The binder, an antibody Fv, covers an arginine-rich patch of loops and neighbouring helices on a zinc finger DksA/TraR C4-type domain-containing protein. All structures and outcomes here are computed predictions, not laboratory measurements.

Target sequence: MVNHRTIEDRNTTLSVEDFAALRENLHEQRLFRQEQLLHLSAAATTRADALLDQRAAAQTEVRVKLAASARMVLADVEAALARMDQGRYGTCHLCRGPIARERLMIVPQARYCARCQQVREAGR

Starting design: VH: QVQLQQWGAGLLKPSETLSLTCAVYGGSVRSNVRSWIRQPPGKGLEWIGEINRQLRTLYNPSLKSRVTMSVDTSKNQFSLKVSSVTAADTAVYFCARARSSDPSMDVWGKGTTVTVSS VL: QSVLTQPPSASGTPGQRVSISCSGSSSNTDDNFVWWYQQLPGTAPKLLIFLNKKRPSGVPDRFSGSKSGTSASLAISGLRSEDEADYYCAAIDDINDLIVFGTGTKVTVL

Folding the sequences together gives this model.
């Protein structure tokens, strides 16, 4: 009986050591962004009384924008960690091929290989 | 030029295993990503999963524990199995080709109606 | 939960322009790619638009796609009776890496 079996893929360009280093990187980034958001929230709470003071309004606007940016990065990092937990890390979301090791070492949260990232940017 | 022809048992009892096959004509089953999609009567489309050129599978989490996809390169076919079916699995099932550059499903089978009796 | 919401129906008379919206949430990115599929009654879906705005060979240019932020739109200009169909958007769920279809829009040609 000739049968084909379902084969669970993994990114063949990443070693076990690579996965461990990337997970540690993502965890450190997650902790950094969580702490950044706590700092920005604590400053905003302290500045809540200062919002009755018009001199603080410009600083509040900058903190809101920084917090929004940090939440977006945190979401990307958490999604990447989830992909690792589910055995899906390192696959391009567009072409479904492997994301190069060199790219993941620079941008561990990347969802697209370099070529597909260029397609995404050109399609904007 | 690429064509997909699909078949499988259309009437099942609860707890049986749904098994569908899709044959590829005008190209290699290994040259593209292969997908299955279903549509319950009068409802929208639901993606079931895919098997890529490296034979990696990705399944809809709502079905993941019951779904198996496979490729038979010698017959140029790919297959779907859904175990432990219930009435909720009644649908038209489509096989599809997704392009390798992006998940555009640009060739579809004609569909196989699967009914799970109550 | 990633849901792509479409209006349940849209209608127009022959020659008019009909637009269908597709709205989703993307907490992970500014830009997600959107696909559009047409399903004529009793048939399999057909790819209509890919990567937000590109048309496959054989799709008339009266079908056009656009995207701004988390919202996408399909426009059908010069509406014809053969355009009466169900239309589905699709996108990648950033969290689960899945293909998600929109809720579907029935287009009626009056």
């Amino acid at each position: 009986m000739v049968n084909h079996r379902t084969i669970e893929d993994r990114n063949t360009t990443l070693s076990v050591e690579d996965f461990a280093a990337l997970r540690e990187n993502l965890h450190e980034q997650r902790l950094f962004r969580q702490e950044q958001l706590l700092h920005l929230s604590a400053a905003a709470t302290t500045r809540a009384d200062a919002l009755l003071d018009q001199r603080a309004a410009a600083q509040t606007e900058v903190r809101v924008k920084l917090a929004a940016s940090a939440r977006m990065v945190l979401a990307d990092v958490e999604a990447a960690l989830a992909r690792m937990d589910q055995g899906r890390y390192g696959t391009c979301h567009l072409c479904r091929g492997p994301i190069a090791r060199e790219r993941l070492m620079i941008v561990p949260q990347a969802r697209y290989c370099a070529r597909c990232q260029q397609v995404r940017e050109a399609g904007r | 030029q690429v064509q997909l022809q699909q078949w499988g048992a259309g009437l099942l009892k609860p707890s049986e295993t749904l098994s569908l096959t899709c044959a590829v004509y005008g190209g290699s089953v290994r040259s593209n990503v292969r997908s299955w999609i279903r549509q319950p009567p009068g409802k929208g489309l639901e993606w079931i999963g895919e098997i890529n050129r490296q034979l990696r599978t990705l399944y809809n989490p709502s079905l993941k524990s019951r779904v198996t996809m496979s490729v038979d390169t010698s017959k140029n076919q790919f297959s779907l199995k859904v175990s432990s079916v219930t009435a909720a699995d009644t649908a038209v099932y489509f096989c599809a080709r997704a392009r390798s550059s992006d998940p555009s499903m640009d060739v579809w089978g004609k569909g196989t109606t699967v009914t799970v009796s109550s | 939960q990633s849901v792509l919401t479409q209006p349940p129906s849209a209608s127009g008379t022959p020659g008019q322009r009909v637009s269908i919206s597709c709205s989703g949430s993307s907490s992970n990115t500014d830009d997600n790619f959107v696909w559009w599929y047409q399903q004529l009654p009793g048939t399999a879906p057909k790819l209509l638009i890919f990567l937000n705005k590109k048309r496959p060979s054989g799709v008339p240019d009266r079908f056009s796609g656009s995207k701004s932020g988390t919202s996408a739109s399909l426009a059908i200009s010069g509406l014809r009776s053969e355009d009466e169909a169900d239309y589905y958007c699709a996108a990648i769920d950033d969290i689960n890496d899945l293909i998600v279809f929109g809720t579907g829009t029935k287009v009626t040609v009056l």

Binder residues are marked VH or VL and numbered sequentially along each chain; unmarked residues are the target's. At the start, VH Glu50 forms a salt bridge with Arg96, VL Asp97 forms another with Arg88, and VL Phe33, VL Trp35 and VL Leu51 gather around Leu94. Each variant is built on the incumbent, the best design so far, and compared with it.

What does VH Ser101Asp do in CDR-H3?

Predicted binding is improved, and this variant becomes the incumbent. Like serine, the aspartate only grazes Leu94, Cys95 and Cys116, so its own contacts do not explain the gain. The binder shifts, however: VH Gln54 meets Pro98, and VH Arg56 hydrogen-bonds to the Gly87 backbone. Backbone hydrogen bonding to Arg96 passes from VH Arg99 and VH Asp102 to VL Asp97.

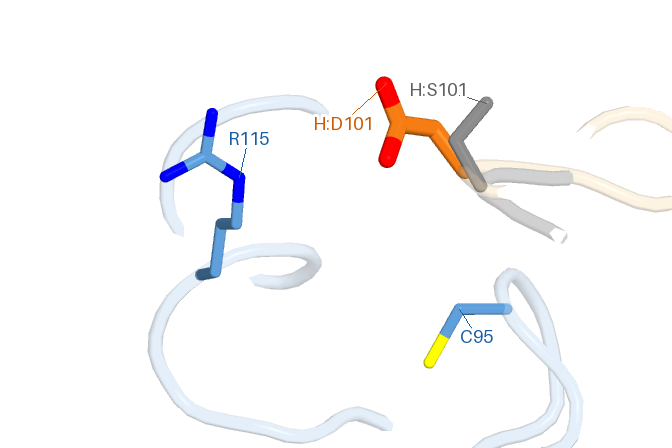
VH Ser101Asp, with the old side chain in gray, the new one in orange, and target Cys95 and Arg115 in blue. Only one of the repeated predictions is pictured each time, with dashes for its possible hydrogen bonds; the text goes by what most predictions agree on, which may be fewer bonds.

How does VH Pro103Asn fare in the same loop?

The modelled interaction gets stronger, and the mutation is carried forward. Proline rests against Leu94, whereas asparagine lies against Arg96. VL Leu51 regains a contact with Leu94, and VH Asp101 adds a backbone hydrogen bond to Arg115. Removing the rigid ring may let the loop settle, with a polar amide beside the arginine.

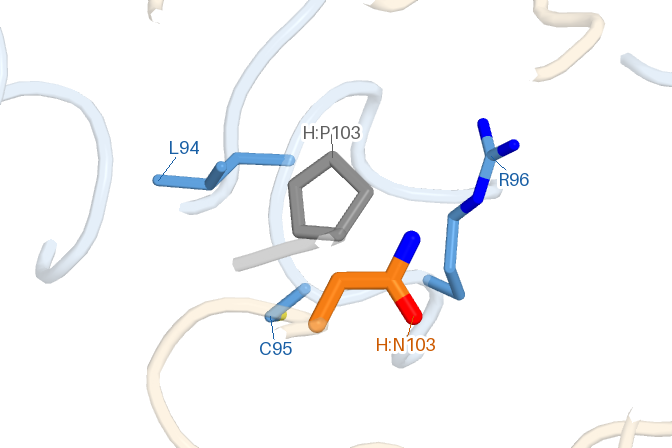
VH Pro103Asn with target Leu94, Cys95 and Arg96.

What follows from VL Asn32Ile in CDR-L1?

Predicted binding is essentially unchanged, so the incumbent stays. Asparagine hydrogen-bonds to His93, while the nonpolar isoleucine finds no lasting partner. The salt bridge from VH Asp101 to Arg115 also goes, suggesting that neither interaction is critical.

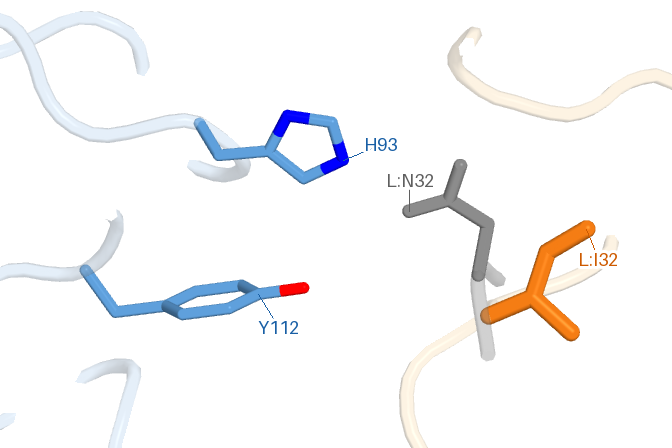
VL Asn32Ile with target His93 and Tyr112.

What if VH Asn32His, VH Arg56Asn, VH Ser100Lys and VH Asp101Tyr come together?

Computed binding goes down, and none is kept. In CDR-H2, VH Arg56 hydrogen-bonds to Thr91 and the backbones of Gly87 and Tyr89; the shorter asparagine only brushes Thr91. VH Tyr101 stays against Arg115 but lacks the aspartate's salt bridge and backbone hydrogen bond. VH positions 32 and 100 make little or no contact either way. The lost polar bonds may contribute, but no mutation can be singled out.

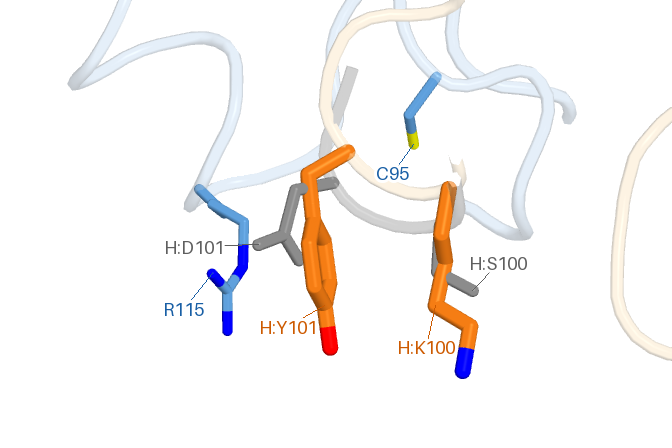
VH Asp101Tyr and VH Ser100Lys with target Cys95 and Arg115.

How about VH Arg56Ile, VH Ala98Gly, VH Asp101Ser and VL Asn96Ser?

This set is predicted to strengthen binding and gives the new incumbent. VH Ile56 trades the arginine's hydrogen bonds for packing against Arg88. In CDR-L3, VL Ser96 makes a backbone hydrogen bond to Arg88, which the asparagine only skimmed, while VL Ile95 loses its own. VH Ser101 gives up the Arg115 contacts, and VH position 98 has no stable contact before or after. Removing a positive charge beside Arg88 plausibly helps, though the credit belongs to the whole set.

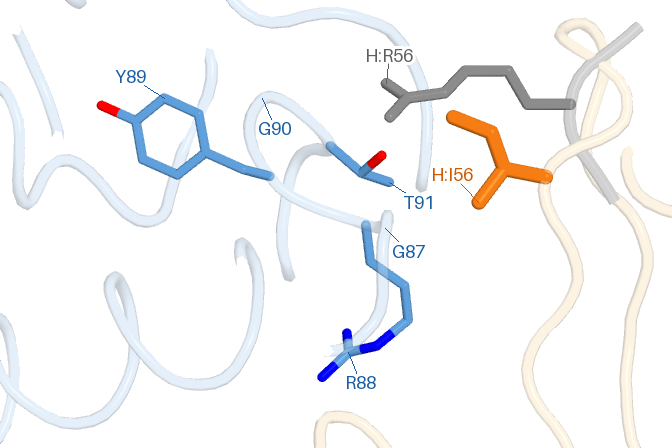
VH Arg56Ile with the target stretch from Gly87 to Thr91.

What is the effect of VL Asp97Tyr in CDR-L3?

Computed binding holds about level, and the aspartate is retained. Tyrosine forfeits the salt bridge to Arg88 and the hydrogen bond to His93, but keeps the backbone bond to Arg96 and lies against Arg83, His93 and Arg111. That packing, along with a new salt bridge from VL Asp94 to Arg111, may offset the losses.

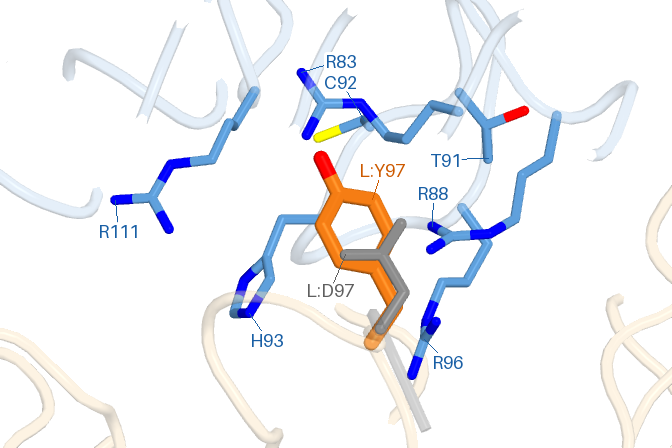
VL Asp97Tyr with target residues including Arg83, Arg88, His93, Arg96 and Arg111.

And VH Asn52Val in CDR-H2?

The modelled interaction gets weaker, so the incumbent stands. The asparagine hydrogen-bonds to the Arg96 backbone, which valine's hydrocarbon side chain cannot do, although it touches that residue. VH Glu50, VH Gln54 and VH Asn103 also lose packing against Arg96, Pro98 and Cys95, respectively. This stretch of target backbone seems to need a polar partner.

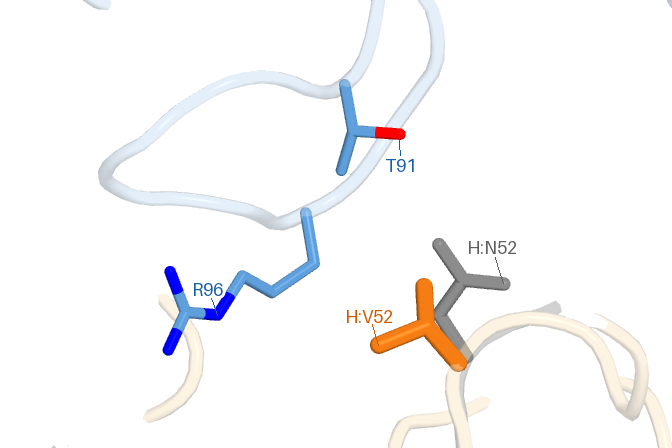
VH Asn52Val with target Thr91 and Arg96.

What happens with VL Asp31Phe in CDR-L1?

Predicted binding stays about the same, and the mutation is not adopted. The aspartate lies against Arg120 and forms a salt bridge with it, whereas phenylalanine makes no persistent contact. That charge pair appears dispensable.

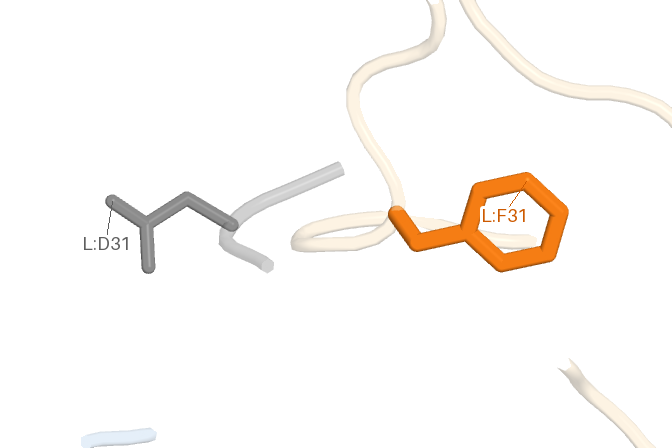
VL Asp31Phe, with the old binder laid onto the new pose.

What does VH Ser100Tyr do in CDR-H3?

It leaves computed binding much as it was, and serine stays. Either residue merely brushes Cys95, so the large ring apparently finds nothing more to engage.

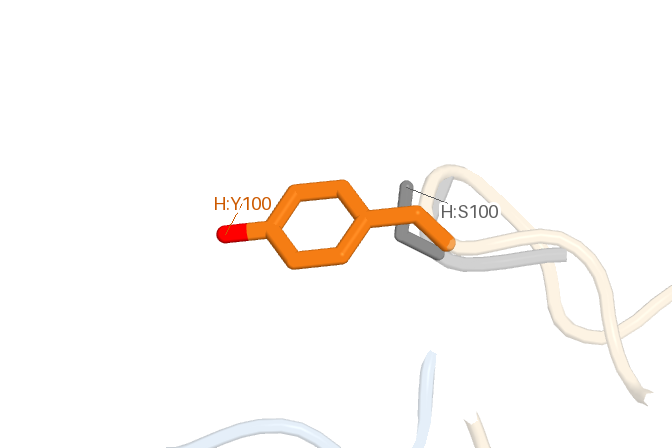
VH Ser100Tyr in close-up.

How do VH Ile56Thr, VH Asn103Gly, VL Asn32Asp and VL Ser96Asn fare together?

Predicted binding is reduced, and the set is dropped. Arg88 loses both the packing of VH Ile56 and the backbone bond from VL Ser96. VH Gly103 replaces packing against Cys95 and Arg96 with a backbone hydrogen bond to Arg96, while VH Asn52 loses its bond there. VL position 32 has no stable contact in either design. Looser holds on both arginines could be responsible.

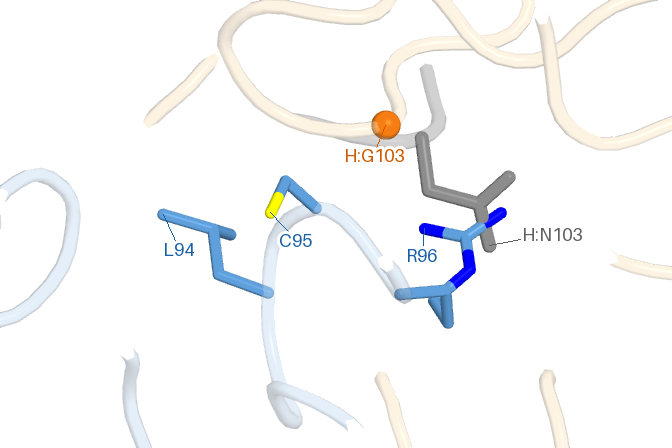
VH Asn103Gly with target Leu94, Cys95 and Arg96.

What comes of VH Ile56Tyr, VH Asn103Val, VL Phe33Gln and VL Leu51Val?

Computed binding goes down sharply, and the incumbent remains. The variant cannot be placed reliably on the target, so its contacts are unknown. In the incumbent, VL Phe33 covers Leu94, Val119 and Arg120, VL Leu51 in CDR-L2 adjoins Leu94, and the mutated VH positions meet Arg88, Cys95 and Arg96. Thinning the hydrophobic cover of Leu94 is one possible cause among several.

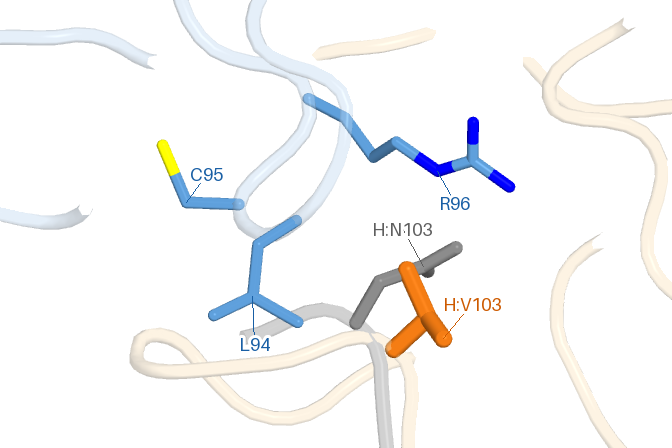
VH Asn103Val with target Leu94, Cys95 and Arg96.

What does VH Asn103Gly do alone?

It is predicted to weaken binding, so asparagine is kept. Glycine again makes a backbone hydrogen bond to Arg96 but has no side chain to lay against Cys95 and Arg96. VH Asn52 loses its hydrogen bond, VH Glu50 its packing with Arg96, and VL Ile92 its contact with Leu94. The asparagine therefore seems to support the surrounding interface as well as making its own contacts.

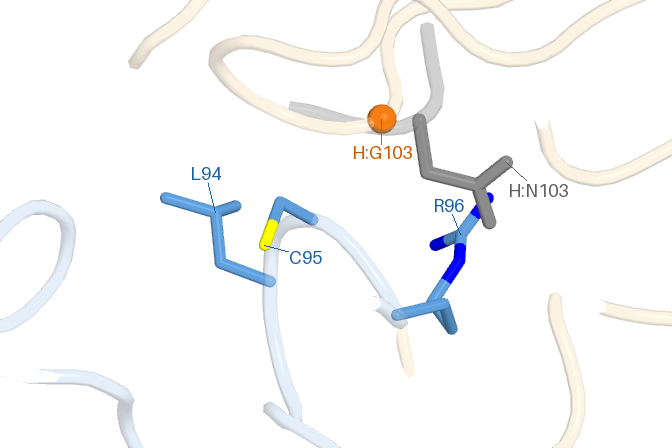
VH Asn103Gly as a single mutation, with target Leu94, Cys95 and Arg96.

How about VH Thr57Asn in CDR-H2?

The modelled interaction is about as strong as before, and the incumbent stays. Threonine only grazes Arg88, and asparagine has no regular contact, so little seems to be at stake.

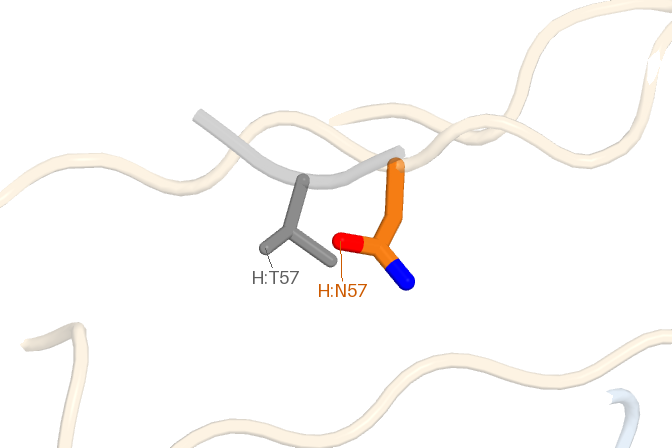
VH Thr57Asn in close-up.

What if VH Ile56Leu, VH Asn103Gly, VL Ser96Asn and VL Ile99Gln are combined?

Predicted binding is greatly reduced, and none is carried forward. The binder shifts, with VH Leu56 off Arg88 and VH Gly103 only skimming Leu94, Cys95 and Arg96. VL Asn96 keeps the backbone bond to Arg88, while VL Gln99 loses the isoleucine's faint contact with Arg96. The VH Asn52 hydrogen bond disappears again, and a new salt bridge from VL Asp97 to Arg83 evidently fails to compensate. Glycine alone costs less, so the other mutations probably add to the damage.

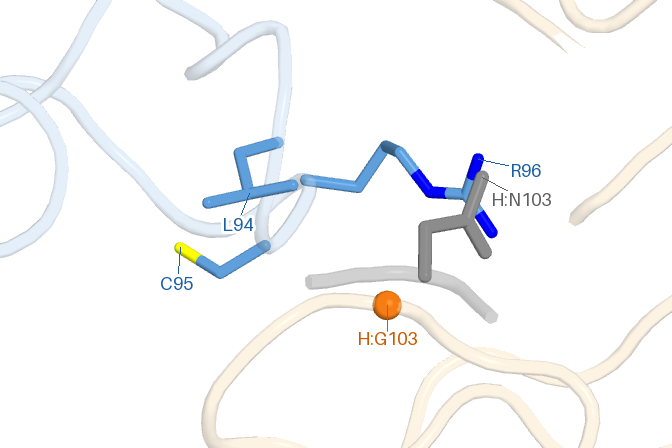
VH Asn103Gly within the combined variant, with target Leu94, Cys95 and Arg96.

What results from VH Leu58Trp, VH Ser101Phe, VL Asp94Gln and VL Asp97Gln?

The modelled interaction gets weaker, and the variant is set aside. VH Trp58 extends the leucine's Arg88 contact to Thr91 and Arg96, and VH Phe101 reaches Arg115 and Val119. VL Gln94 swaps a backbone bond to Arg111 for a hydrogen bond to Tyr112. VL Gln97 still bonds to His93 and Arg96 but loses the Arg88 salt bridge. Removing both negative charges near so many arginines may outweigh the added packing, although VL Asp97Tyr shows that this bridge can be replaced.

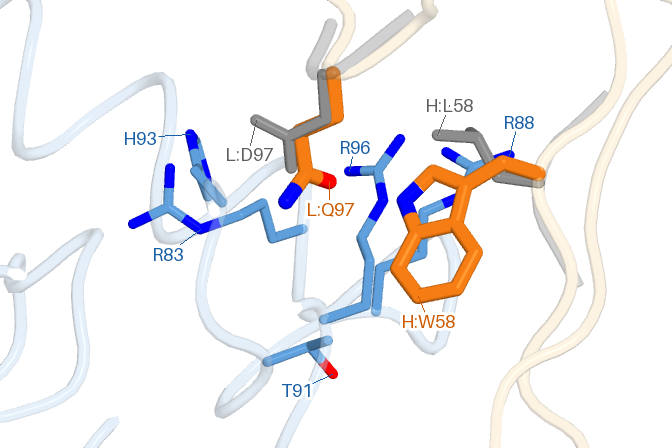
VL Asp97Gln and VH Leu58Trp with target Arg83, Arg88, Thr91, His93 and Arg96.

Which design is best overall?

It carries VH Arg56Ile, VH Ala98Gly, VH Pro103Asn and VL Asn96Ser, with VH position 101 back at serine. Its predicted binding is greatly improved over the start, and its interface is modelled with moderate confidence.

Final design: VH: QVQLQQWGAGLLKPSETLSLTCAVYGGSVRSNVRSWIRQPPGKGLEWIGEINRQLITLYNPSLKSRVTMSVDTSKNQFSLKVSSVTAADTAVYFCARGRSSDNSMDVWGKGTTVTVSS VL: QSVLTQPPSASGTPGQRVSISCSGSSSNTDDNFVWWYQQLPGTAPKLLIFLNKKRPSGVPDRFSGSKSGTSASLAISGLRSEDEADYYCAAIDDISDLIVFGTGTKVTVL

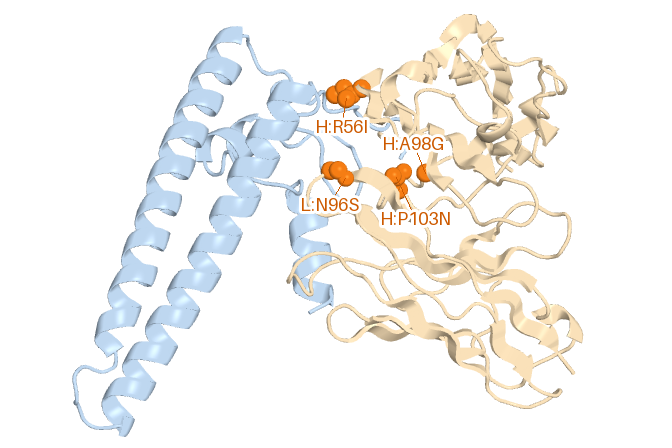
The final complex, with the target pale blue, the binder pale orange, and side chains that differ from the start as orange spheres.

What does this target want from a binder?

The predictions favor a close fit to the loop from Arg88 to Pro98. Around Arg96 they favor polar partners: acidic VH Glu50, the hydrogen-bonding amide of VH Asn52, and the packed side chain of VH Asn103. Leu94 sits among hydrophobic VL Phe33, VL Trp35, VL Leu51 and VL Ile92, while Arg88 meets aliphatic VH Ile56 and VH Leu58, a backbone bond from VL Ser96, and acidic VL Asp97. Single mutations support the two asparagines directly; the other preferences rest on contacts and combined variants.

The predictions argue against valine at VH 52, glycine at VH 103 and, less certainly, changing the partners of Leu94, Arg88 and Arg96 all at once. They tolerate the single mutations tried at VH 57 and 100 and at VL 31, 32 and 97, but give no sign that added aromatic bulk is a benefit in itself.